Target, the ribonuclease P protein component from Betaproteobacteria: MRTVRLTKPAQFEAVLAGGRRTGSRCFLARALPNAGAGPRLGLIVGKKVAPRAVDRNRVRRLVRIVHRQLAVELDALDVVVQLRDSPRSRDNAALFKELQELLRGLLTSGGT

Starting nanobody: QVQLVETGGGLVQAGGSLRLSCVASGGTSGILTIGWFRQAPGKERDFVAGINLRVGTTYYQDSVKGRFTISRDNAKNTVYLQMNSLKPEDTAVYYCKAIYYDSSTPYPFAKVWGRGTLVTVSS

The site centers on target residues Leu32 to Ala37, a strand running into a loop. Nanobody Thr33 rests on target Pro33 and Ala35, and framework Phe37 and Phe47 cover the loop. CDR3 reaches target Asp75, Leu77 and the stretch from Leu107, at a helix end, to Ser109. Each chain is numbered sequentially, without an antibody scheme.

All structures and binding effects here come from prediction, not laboratory tests. Each mutant is built on and compared with the reference, the best design so far.

## Mutant 1

The I34L/I51D/Y107F variant, set against the starting reference, is predicted to be a much weaker binder. No reliable complex emerges. In the reference, nanobody Ile34 and Ile51 graze target Ala35, and nanobody Tyr107 lies against target Leu107. Position 51 usually faces a nanobody's core, so burying a charge there may be costly.

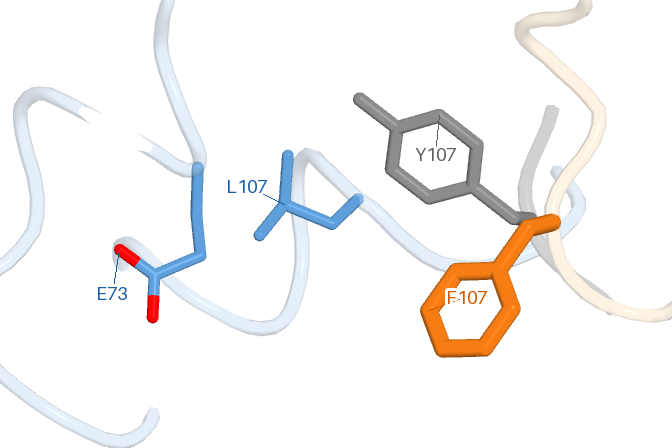
Y107F laid onto the reference pose near target Glu73 and Leu107, with the old side chain gray, the new one orange and target residues blue. Here and below, any dashes link polar atoms that lie close in one sampled model; only those that persist from model to model count as bonds in the text.

## Mutant 2

It seems from the model that G35D/F109W is highly unfavorable to binding. Nanobody Gly35 sits just within reach of target Ala35, and nanobody Phe109 nestles against target Pro33 and Leu77. Either larger side chain could crowd the interface, but the mutant's placement is too uncertain to tell.

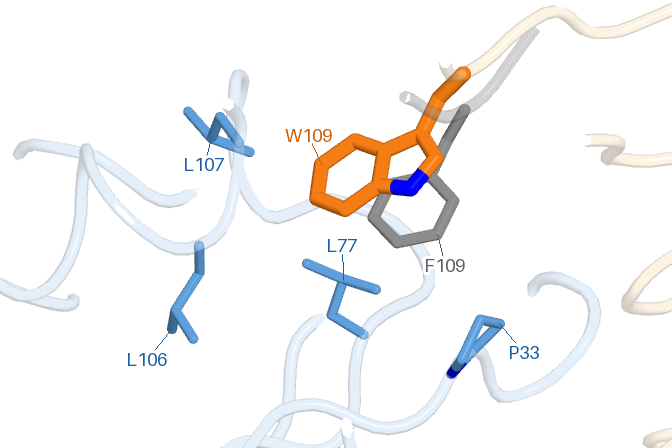
F109W overlaid beside target Pro33, Leu77, Leu106 and Leu107.

## Mutant 3

Computed for L32H/Y59R: far weaker binding, without a dependable pose. Nanobody Leu32 only brushes target Pro33, whereas nanobody Tyr59 leans on target Asn34. Arginine would replace that flat ring with a positive charge near target Arg40, a possible source of repulsion.

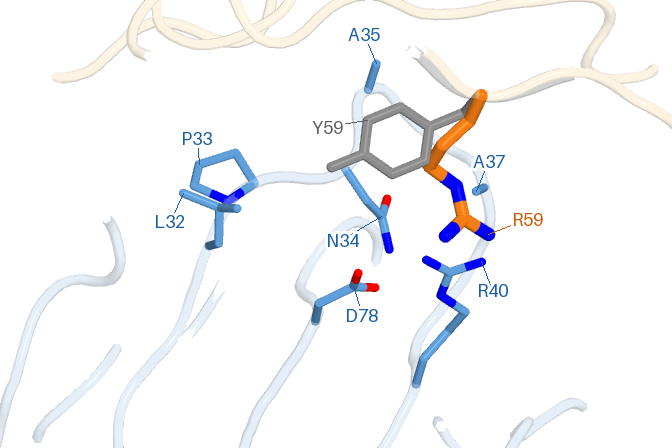
Y59R overlaid near target Asn34, Arg40 and Asp78.

## Mutant 4

Per the model, binding after I51V/V55L moves sharply downward. In CDR2, Ile51 skims target Ala35 and Val55 meets target Leu32. Both changes are conservative, yet no convincing complex forms, and the old contacts do not explain why.

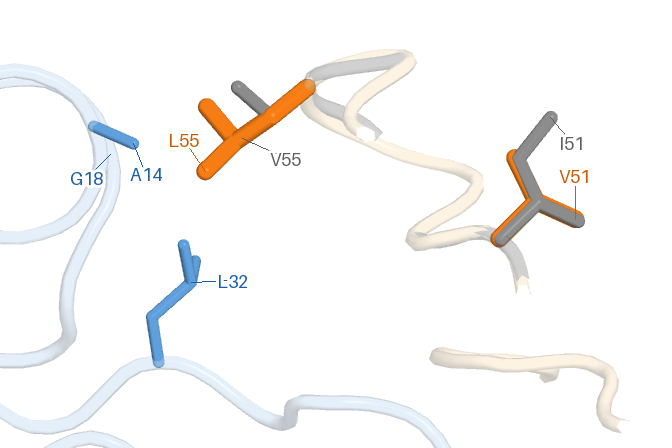
V55L and I51V overlaid near target Ala14, Gly18 and Leu32.

## Mutant 5

The N52F/Y107I variant is expected to bind far more weakly than the reference, and its position is unresolved. Nanobody Asn52 hydrogen-bonds to the backbone of target Pro33, which a phenylalanine side chain cannot do. That loss may matter, though the ring lying against target Leu107 is removed too.

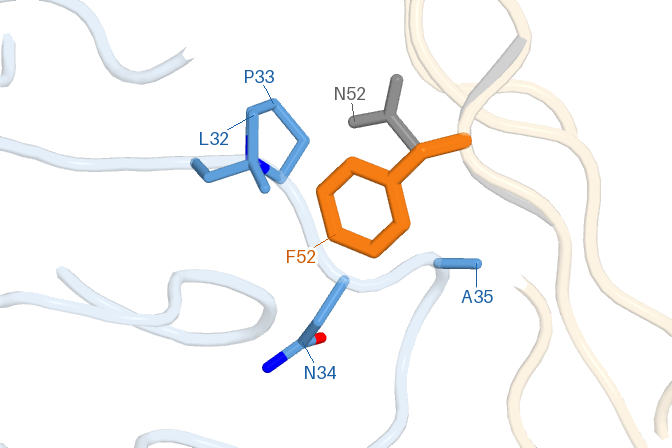
N52F overlaid beside target Leu32 through Ala35.

## Mutant 6

G50Y/Y107M appears strongly unfavorable to predicted binding, giving no trustworthy pose. Nanobody Gly50 lies close to target Ala35, where a tyrosine ring may not fit. Methionine also replaces the ring that meets target Leu107, and the two effects cannot be separated.

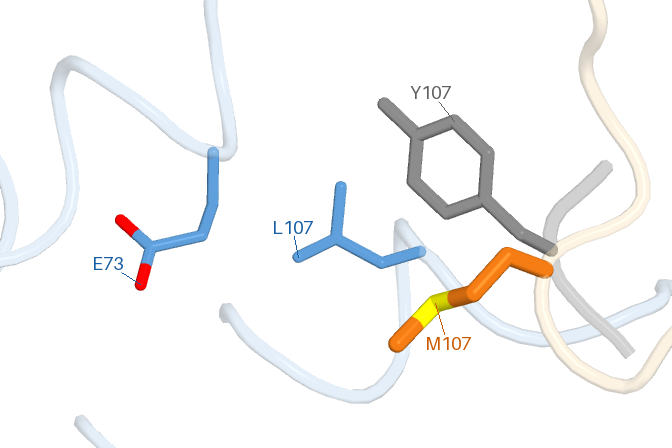
Y107M overlaid near target Glu73 and Leu107.

## Mutant 7

For G35D/Y101G/P106L, the computed result is much weaker binding and no settled complex. Nanobody Tyr101 grazes target Ser109, and nanobody Pro106 shares a backbone hydrogen bond with it. Adding glycine and removing proline could loosen CDR3. G35D, beside target Ala35, is also suspect because mutant 2 shares it.

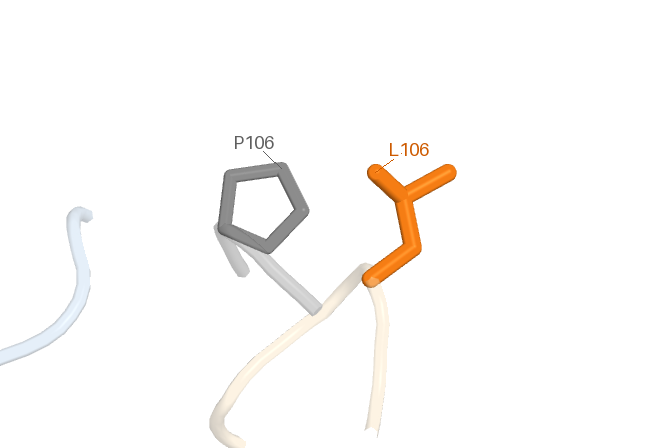
P106L overlaid on the reference pose, with no target residue near enough to draw.

## Mutant 8

Modelled binding after S29E/T57L/F109L moves neither up nor down. Nanobody position 29 stays clear of the target, while Leu57 still brushes target Ala14 and now also target Leu32. Nanobody Leu109 gives up the ring's contacts with target Pro33 and Leu77, and nanobody Pro108 leaves target Leu107. These contacts may be dispensable, or their loss offset. The starting design remains the reference.

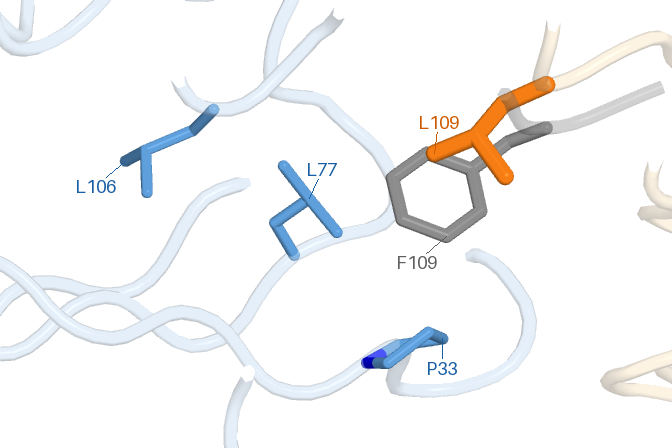
F109L near target Pro33, Leu77 and Leu106.

## Mutant 9

Against the reference, Y59W/F109K is a far weaker predicted binder, with no credible pose. Tryptophan enlarges the ring resting on target Asn34. Lysine brings charge to nonpolar target Pro33 and Leu77, which may cost more than merely losing contact, as leucine does.

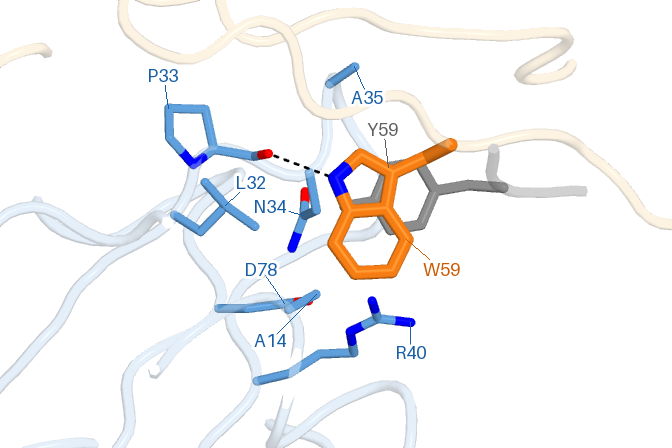
Y59W near target Pro33, Asn34 and Arg40.

## Mutant 10

The model suggests that Y107R/F109Y is favorable to binding. Nanobody Tyr109 keeps the ring against target Pro33 and Leu77 and adds a hydroxyl. Nanobody Arg107 touches target Leu107 more lightly than tyrosine does, but its charge might suit nearby target Glu73. The contacts themselves do not explain the gain. Both changes enter the reference.

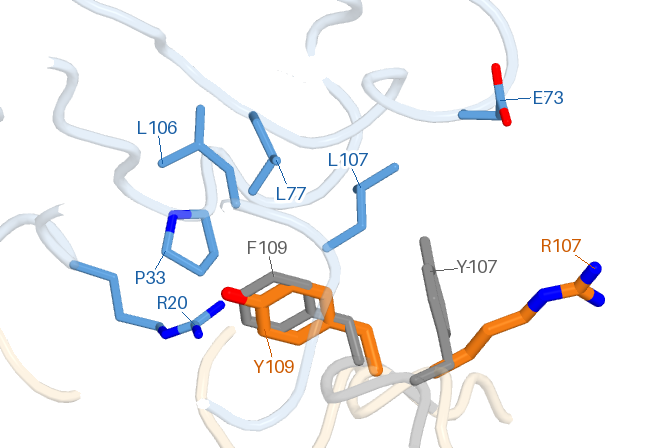
F109Y and Y107R among target Arg20, Pro33, Glu73, Leu77 and Leu107.

## Mutant 11

Computed for I34E/P108F: weaker binding. Nanobody Glu34 grazes target Ala35 just as isoleucine does, but puts a charge at a normally inward-facing position. Nanobody Pro108 fits against target Leu107, Thr108 and Ser109, whereas phenylalanine retains only Ser109. Either change could account for the drop, and neither is kept.

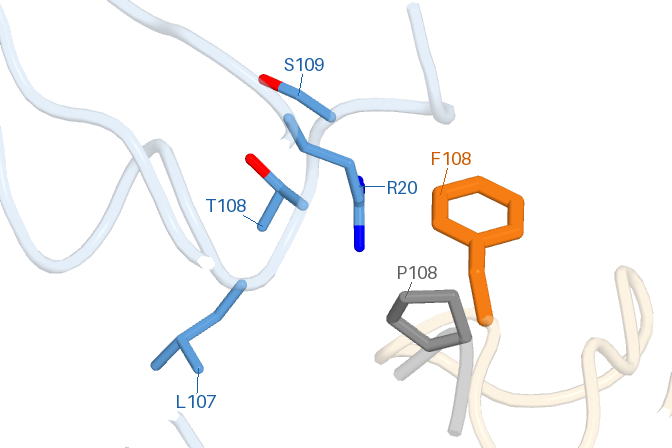
P108F near target Arg20, Leu107, Thr108 and Ser109.

## Mutant 12

Per the model, binding after R54K/Y101E moves upward. Nanobody position 54 has no lasting target contact before or after, and Glu101 loses tyrosine's light touch on target Ser109 and Thr112. Elsewhere, framework Phe47 gains contact with target Ala35. The benefit may be indirect, or reflect a distant attraction between glutamate and target Arg20. This mutant becomes the reference.

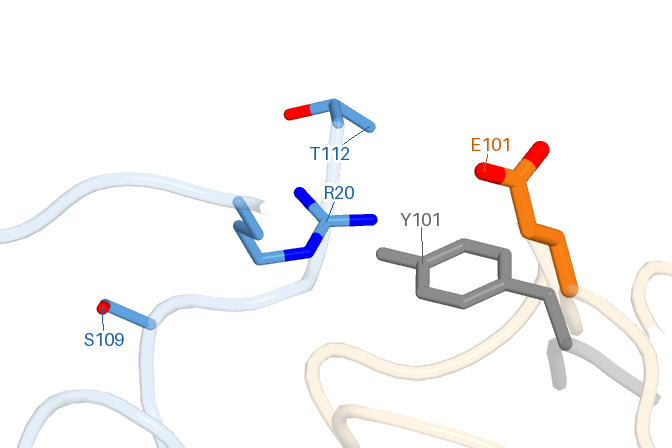
Y101E near target Arg20, Ser109 and Thr112.

## Mutant 13

The L32V/P108V variant is predicted to be about equivalent to the reference. Nanobody Val32 sits more firmly on target Pro33 than leucine does. Nanobody Val108 gives up proline's contact with target Leu107 and only skims target Arg20 and Gly110. The gain and loss may cancel, and the reference stands.

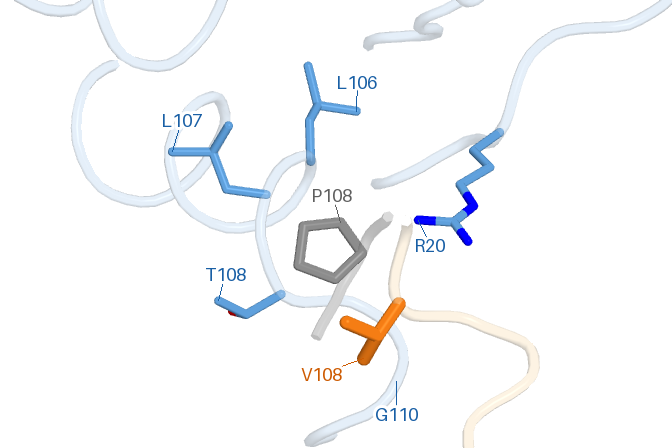
P108V near target Arg20, Leu107 and Gly110.

## Mutant 14

It seems that I34W/G50M/N52I is very unfavorable to modelled binding. Nanobody positions 34 and 50 both gain bulk beside target Ala35, and isoleucine cannot reproduce the hydrogen bond from nanobody Asn52 to target Pro33. Crowding and the missing bond are plausible causes, though no reliable pose confirms either.

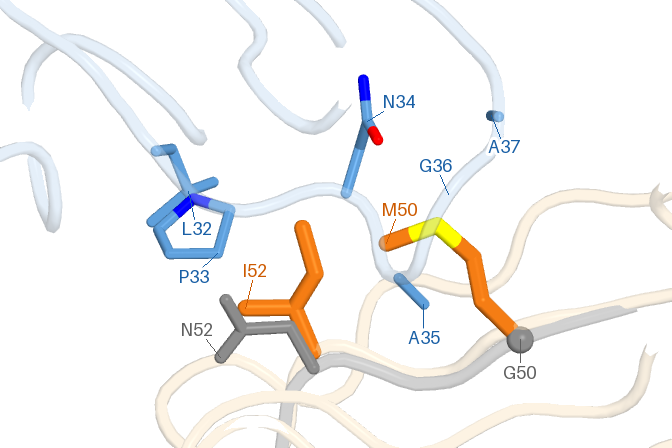
N52I and G50M overlaid along target Leu32 through Ala37.

## Mutant 15

Computed for T57I/I99M/Y100I: tighter binding. Nanobody Ile99 only grazes target Ala76, while the longer, flexible Met99 reaches target Pro33. Nanobody Tyr109 shifts from Pro33 onto target Leu107 and Ser109, nanobody Pro108 leaves Leu107, and nanobody Arg107 gains a backbone hydrogen bond with Ser109.

Nanobody Ile57 adds a light touch on target Leu32 to the one on Ala14, and position 100 still makes no lasting contact. The CDR3 repacking may explain the gain, but no single change can be credited. All three are carried forward.

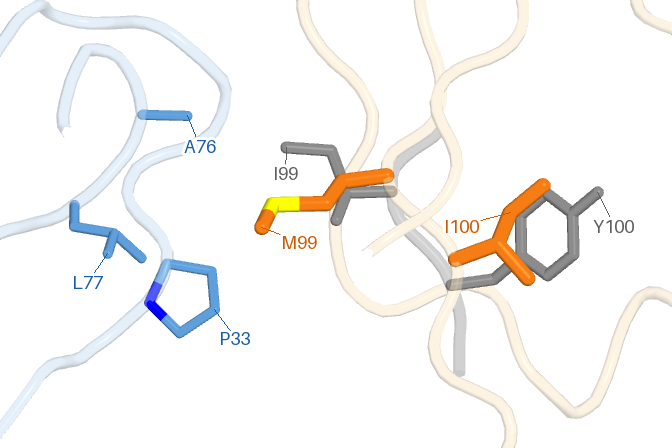
I99M and Y100I near target Pro33, Ala76 and Leu77.

## Mutant 16

Predicted binding after S103T/K111S stays about level. Nanobody Thr103 picks up a faint contact with target Ser109. Nanobody Ser111 loses lysine's salt bridge to target Asp75, and nanobody Tyr109 lifts off target Leu107 and Ser109. The bridge may add little, as is common for solvent-exposed charge pairs. Neither change is kept.

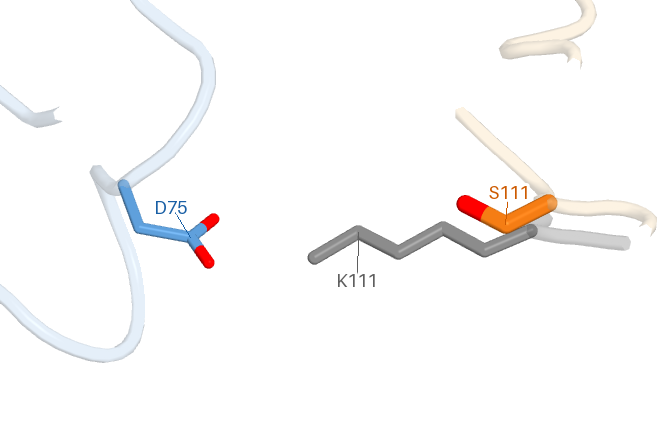
K111S beside target Asp75.

## What the target favors

The best design is mutant 15, which carries R54K/T57I/I99M/Y100I/Y101E/Y107R/F109Y. It is predicted to bind far better than the start, with moderate confidence in the interface.

Final sequence: QVQLVETGGGLVQAGGSLRLSCVASGGTSGILTIGWFRQAPGKERDFVAGINLKVGITYYQDSVKGRFTISRDNAKNTVYLQMNSLKPEDTAVYYCKAMIEDSSTPRPYAKVWGRGTLVTVSS

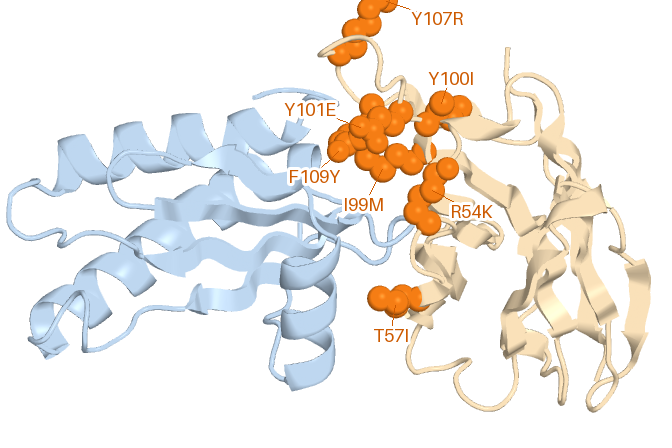
The final complex, with the target pale blue, the nanobody pale orange and changed side chains as orange spheres.

The predictions favor retaining the surface that holds target Leu32 to Ala37. Nanobody Thr33 covers Pro33 and Ala35, aromatic Phe37 and Phe47 cover the loop, and small, nonpolar Val55 meets Leu32. Nanobody Asn52 bonds to the Pro33 backbone, and the ring of Tyr59 lies against target Asn34, Ala37 and Arg40.

In CDR3, they favor a flexible nonpolar side chain at 99 for target Pro33, and tyrosine at 109, which in the final model hydrogen-bonds to target Arg20 and rests on target Leu107 and Ser109. That serine also contacts nanobody Glu101 and forms backbone hydrogen bonds with nanobody Thr105 and Arg107. The bridge from nanobody Lys111 to target Asp75 appears optional.

The predictions disfavor bulk or charge at nanobody glycines 35 and 50, nonpolar replacements for Asn52, lysine at 109, and changes to Ile34, Ile51 or Tyr59. Every mutant combines several changes, so these single-position preferences remain inferences.